Student: What surface of the target does the binder cover?

Tutor: A mostly helical patch, mixing hydrophobic and acidic side chains, on a helix-turn-helix domain-containing protein from the Terrabacteria group.

Student: The target sequence is: MAEIAAFLASWQVDTQHVRERMYRAPTPRERERWHALWLLAQGWSANKVAELLERDAHTIGGWLAAFERDGPAGLTFEQTGGPPPPLGPRPRRD

The starting binder, a nanobody numbered sequentially along its chain, is: QVQLVESGGGLVQAGDSLRLSCAASGLTSSNYFMGWFRQAPGREREFVASIHWSRGITYGTDSVKGRFAISRDNAKNTMYLQMNSLKPEDTAVYYCAAKDGLRSLDDYDYWGQGTQVTVSS

Structure prediction before any mutation:
Amino acid sequence: MAEIAAFLASWQVDTQHVRERMYRAPTPRERERWHALWLLAQGWSANKVAELLERDAHTIGGWLAAFERDGPAGLTFEQTGGPPPPLGPRPRRD
Amino acid sequence: QVQLVESGGGLVQAGDSLRLSCAASGLTSSNYFMGWFRQAPGREREFVASIHWSRGITYGTDSVKGRFAISRDNAKNTMYLQMNSLKPEDTAVYYCAAKDGLRSLDDYDYWGQGTQVTVSS
Repeated sequence: MAEIAAFLASWQVDTQHVRERMYRAPTPRERERWHALWLLAQGWSANKVAELLERDAHTIGGWLAAFERDGPAGLTFEQTGGPPPPLGPRPRRD
Repeated sequence: QVQLVESGGGLVQAGDSLRLSCAASGLTSSNYFMGWFRQAPGREREFVASIHWSRGITYGTDSVKGRFAISRDNAKNTMYLQMNSLKPEDTAVYYCAAKDGLRSLDDYDYWGQGTQVTVSS
């Protein structure tokens, strides 16, 4: 997904931060969403990411829509199974 | 209902500049990505550049980096591709396309008819 890196930058998140959140995610479900985002940011096609994670493309699209709307909080919001991860403030609107 | 119409193509010489326009109608969300693709005869269609409509975030492929610039005019619902230092290998049909946010993944949902750009040496 060519657009992912640009969207990460708009939330002041680079791929290293995505990888850190993946490793430090408090639940396997949240880790999986960060893993998807990290793979997409590395240039993987959406179909390849869906295949690797054993999810359908619609599910991956839903995670991206939540990130597009809410940034990092969007990946923790939809499926609360434990405490939310520590997140910084939402990006400043410039 | 979404319609995309390209214009500005033509025959130019190597080194010339050309600006393509894509007039959009029927877009009901500010969350669209709009992009330019091109297809040379006998080749697969390739991504050139895209812009997120409301945020203005842009992305372009390495082969045109530094030579092409994508922009938009929200008041006219029009996207532009400024092409500088044109080369014969830039000869292609250029397509305007749109998709509804990141949810559409790699699939652009709406396509224009294309405009021919021919660069002679």

How are its variants judged?

Tutor: Structures and binding changes alike come from a computational model's assessment of each interface, not from measurement. Each trial is compared with the reference, the best design so far.

Student: My colleague thinks p.Phe33Asn, in the binder's CDR1, weakens binding. Is that true?

Tutor: The prediction agrees. An aromatic ring gives way to a small amide, but neither design is placed reliably on the target, so contacts cannot explain the loss.

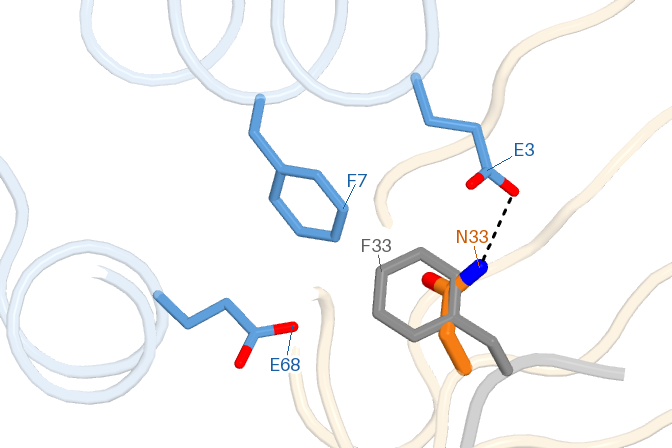
Substitution p.Phe33Asn, old side chain gray and new orange, with target Glu3, Phe7 and Glu68 in blue. In every panel, a dashed line is a polar contact in that particular model; the text follows the consensus of the predictions, so the two can differ.

Student: How does p.Tyr59Arg, in CDR2, affect the bound state?

Tutor: It is predicted to be destabilised. Adding a positive charge here leaves the binding position unresolved.

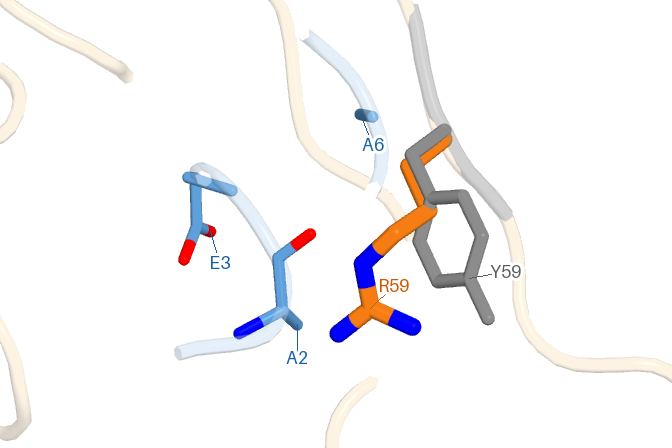
Substitution p.Tyr59Arg, overlaid, with target Ala2, Glu3 and Ala6.

Student: Is p.Leu105Trp, in CDR3, an improvement or a regression?

Tutor: A predicted regression. Tryptophan is much bulkier, but there is no dependable structure to show why it fares worse.

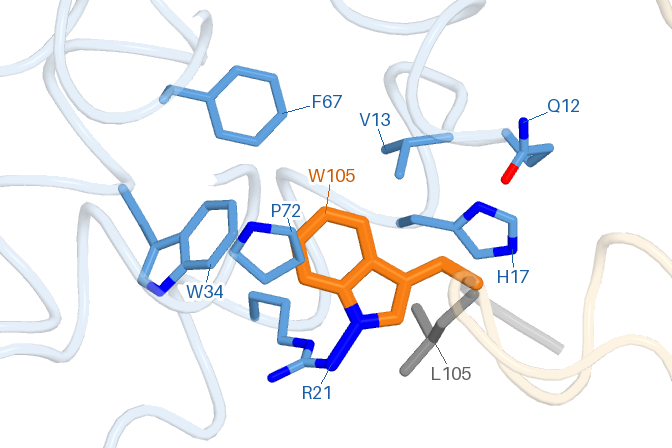
Substitution p.Leu105Trp, overlaid, with target His17, Trp34 and Phe67.

Student: Is p.Lys99Glu, also in CDR3, better, worse or the same?

Tutor: Worse, as modelled, so the starting design remains the reference. The charge is reversed, but its partners are uncertain.

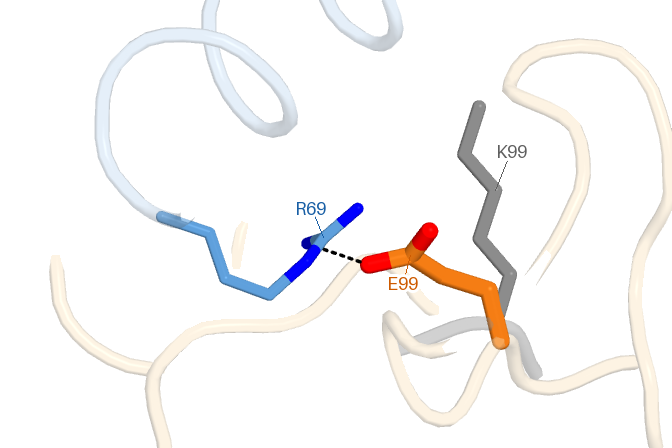
Substitution p.Lys99Glu, overlaid, with target Arg69.

Student: Does p.Tyr59Leu bind more poorly, as my colleague suspects?

Tutor: No, it is predicted to bind more strongly and becomes the reference. The binder now has a credible placement, with its Leu59 against target Ala2 and Glu3. Perhaps the start of this helix accommodates leucine more easily than the longer tyrosine or arginine.

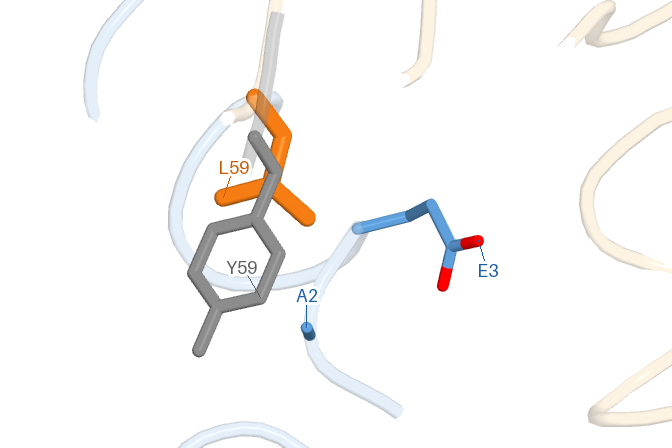
Substitution p.Tyr59Leu with target Ala2 and Glu3.

Student: What do p.Asn31Met, p.Ser50Ala, p.Leu59Tyr and p.Arg103Gly together do to the bound state?

Tutor: They greatly destabilise it in the model. In the reference, binder Asn31 hydrogen-bonds to target Glu68, while binder Ser50 grazes target Glu3. Binder Leu59 meets target Ala2 and Glu3, and CDR3's Arg103 rests on target Ala65. The variant has no reliable placement, and no single substitution can be blamed.

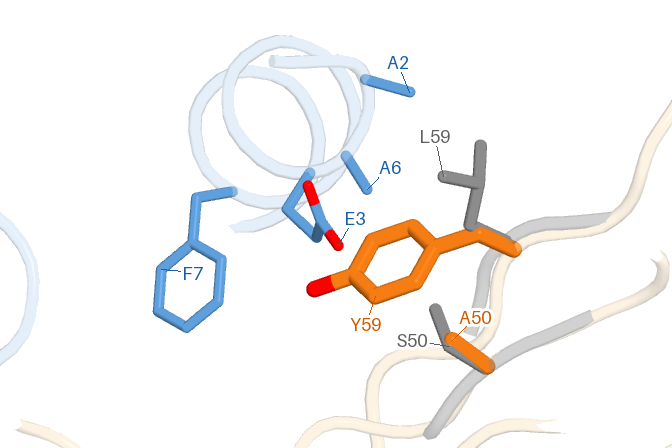
Substitutions p.Leu59Tyr and p.Ser50Ala, overlaid, with target Ala2, Glu3, Ala6 and Phe7.

Student: Is p.Trp53Leu, in CDR2, a step forward or back?

Tutor: A step forward for predicted binding, and it joins Leu59 in the reference. Neither side chain touches the target consistently, so contacts do not explain the gain.

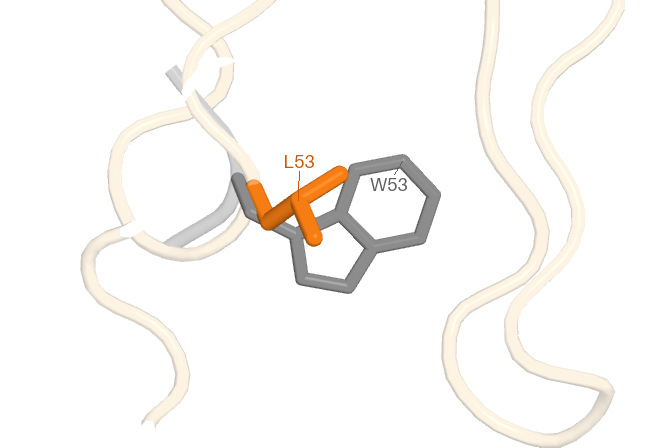
Substitution p.Trp53Leu, with no target residue near enough to draw.

Student: Is a trial combining p.Asn31Asp, p.Leu59Thr, p.Leu105Tyr and p.Asp107Leu better, worse or the same?

Tutor: Better by prediction, and all four are carried forward. Binder Leu105 touches target Met1, Ala46, Ala57 and Ile60. Its replacement, Tyr105, lies against Met1, Leu40, Ala46, Ile60 and Leu64, and hydrogen-bonds to the target backbone at Ala57 and Gly61. A ring with a polar tip plausibly suits this hydrophobic site.

Binder Thr59 keeps only target Ala2, and position 107 has no lasting contact either way. Binder Asp31 trades a hydrogen bond to target Glu68 for a like charge beside it. Elsewhere, binder Ser50 and Tyr108 gain hydrogen bonds to target Glu3, and binder His52 settles against Glu68. Binder Leu102 leaves target Ile4, and binder Asp106 loses its hydrogen bond to the target's Ala46 backbone. This trial alone cannot apportion credit.

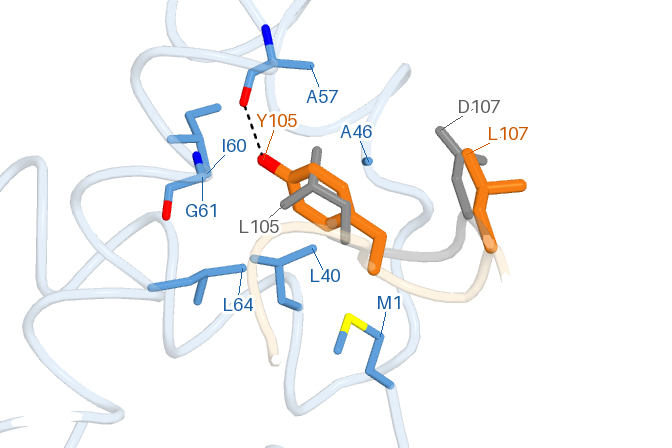
Substitutions p.Leu105Tyr and p.Asp107Leu with target Met1, Leu40, Ala46, Ala57, Ile60, Gly61 and Leu64.

Student: My colleague expects weaker binding from p.Arg103Leu. Do you agree?

Tutor: Yes, predicted binding is far weaker. Binder Arg103 now lies against target Gly61, whereas with leucine the binder finds no clear position. Hydrophobicity alone seems insufficient here.

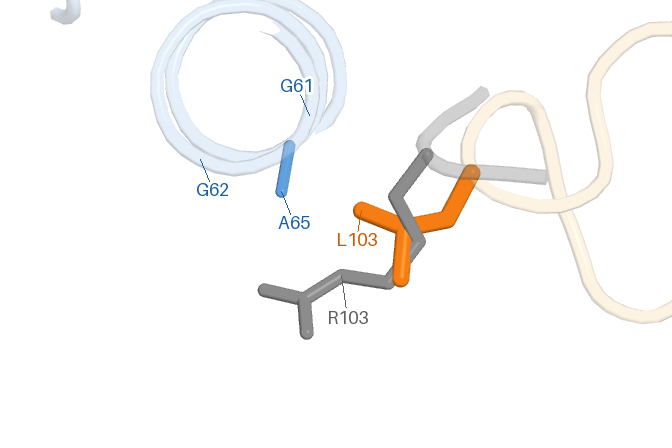
Substitution p.Arg103Leu with target Gly61, Gly62 and Ala65.

Student: How would you characterise the bound state with p.Arg103Lys?

Tutor: Strongly destabilised in the model, with the placement again uncertain. Lysine keeps the charge, so arginine's reach or flat guanidinium group may be what suits the helix at target Gly61.

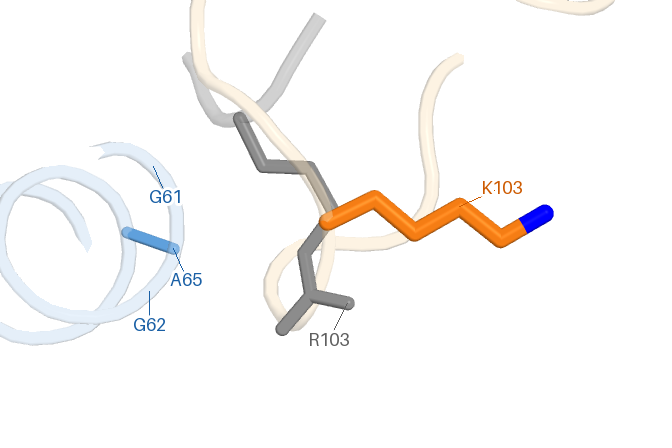
Substitution p.Arg103Lys with target Gly61, Gly62 and Ala65.

Student: Is p.His52Arg, in CDR2, an improvement or a regression?

Tutor: A large predicted regression. Binder His52 touches target Phe7 and Glu68 and hydrogen-bonds to the latter. Arginine could in principle pair with that glutamate, yet no convincing complex forms, suggesting that the compact ring fits better.

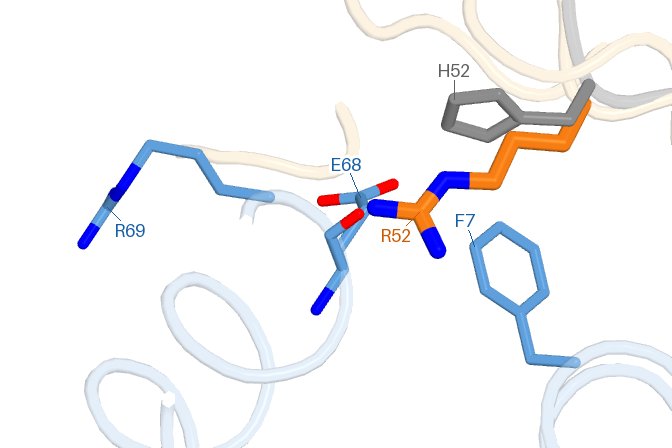
Substitution p.His52Arg, overlaid, with target Phe7, Glu68 and Arg69.

Student: Is p.Leu102Ser, in CDR3, better than the reference, worse or the same?

Tutor: Far worse, as computed. Binder Leu102 nestles among target Glu3, Phe7, Phe67 and Glu68, with its backbone hydrogen-bonded to Glu68. Serine leaves the placement unresolved, probably being too small and polar for those aromatic neighbours.

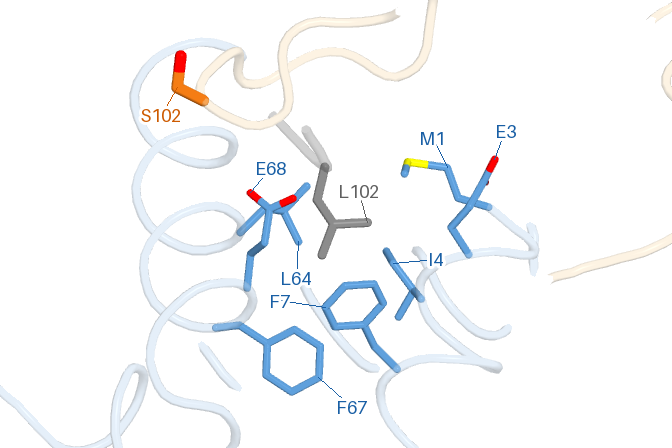
Substitution p.Leu102Ser, overlaid, with target Glu3, Phe7, Phe67 and Glu68.

Student: Is my colleague right that p.Asp31Tyr, p.Phe33Leu, p.Ile57Asn and p.Leu102Ile together weaken binding?

Tutor: Yes, by a wide predicted margin. In the reference, binder Phe33 covers target Glu3 and Phe7, and binder Ile57 meets target Ala6, Phe7 and Ser10. With Leu102 also changed, disturbed packing around Phe7 may explain why no clear complex emerges, but these effects cannot be separated from each other or from replacing Asp31.

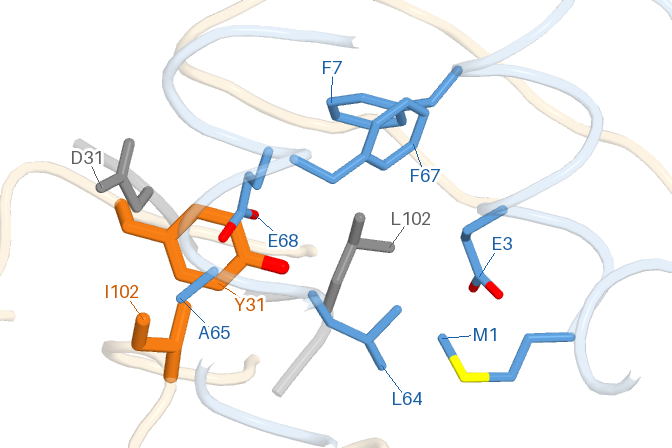
Substitutions p.Leu102Ile and p.Asp31Tyr, overlaid, with target Glu3, Phe7, Phe67 and Glu68.

Student: What is the impact of p.Thr59Tyr on the bound state?

Tutor: It is predicted to be greatly destabilised. Binder Thr59 sits against target Ala2, while tyrosine leaves no trustworthy placement. That again suggests limited room.

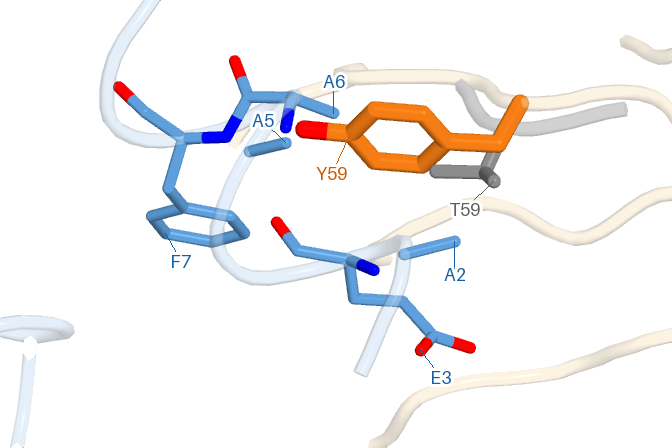
Substitution p.Thr59Tyr, overlaid, with target Ala2, Glu3 and Ala6.

Student: Is p.Tyr105Leu a gain or a loss?

Tutor: A loss in predicted binding. Leucine still contacts target Met1, Ala46, Ala57, Ile60, Gly61 and Leu64, but misses Leu40 and the backbone hydrogen bonds. Neighbours shift too: binder Leu102, for example, exchanges target Glu3 and Phe67 for Ile4. This isolated reversal supports a contribution from Tyr105 itself.

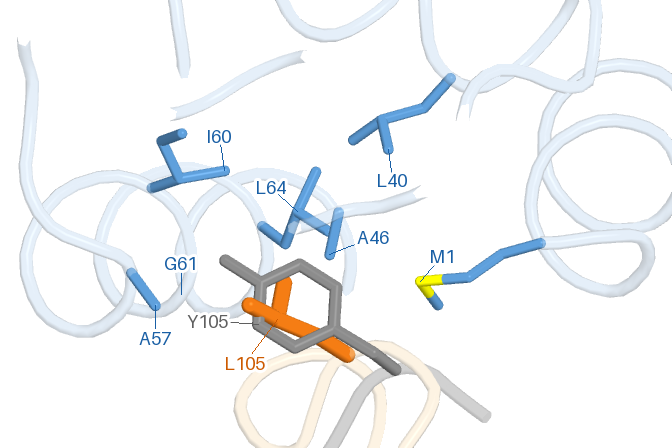
Substitution p.Tyr105Leu with target Met1, Leu40, Ala57, Gly61 and Leu64.

Student: Is p.Asp31Thr better, worse or the same?

Tutor: Far worse in the prediction. Removing the binder's negative charge beside target Glu68 might be expected to help, yet the placement becomes unreliable. The contacts do not explain this.

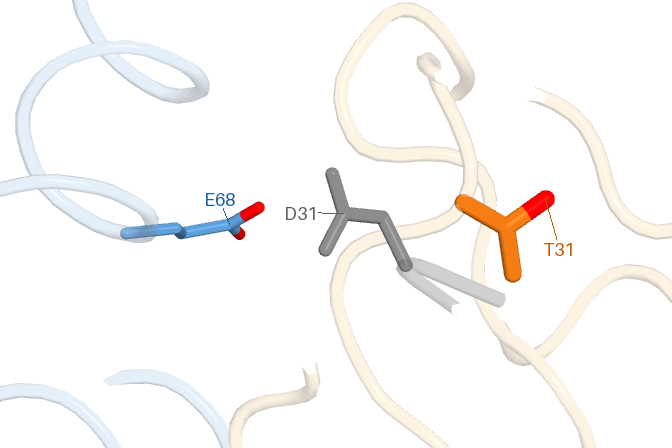
Substitution p.Asp31Thr with target Glu68.

Student: Which design is best overall?

Tutor: The one carrying p.Asn31Asp, p.Trp53Leu, p.Tyr59Thr, p.Leu105Tyr and p.Asp107Leu. It is predicted to bind far better than the start, with moderate confidence in its interface. Its sequence is: QVQLVESGGGLVQAGDSLRLSCAASGLTSSDYFMGWFRQAPGREREFVASIHLSRGITTGTDSVKGRFAISRDNAKNTMYLQMNSLKPEDTAVYYCAAKDGLRSYDLYDYWGQGTQVTVSS

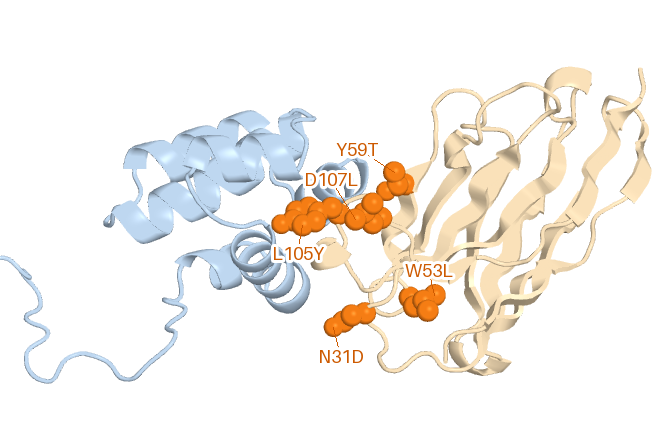
The whole final complex, target pale blue and binder pale orange, with side chains that differ from the start as orange spheres.

Student: What does this target want from a binder?

Tutor: The predictions favor surrounding target Phe7 with binder Phe33, His52, Arg55, Ile57 and Leu102. Target Glu3 takes a salt bridge from binder Lys99 and hydrogen bonds from Ser50 and Tyr108, while target Glu68 bonds to binder His52 and the Leu102 backbone.

On the binder, they also favor tyrosine at 105 for packing and hydrogen bonding, arginine at 103, and a modest side chain such as threonine or leucine at 59. Leu53 and Asp31 are preferred for reasons the contacts leave open. They argue against tyrosine or arginine at 59, a small polar residue at 33 or 102, leucine or lysine at 103, glutamate at 99, and arginine at 52, however inviting the nearby acid looks.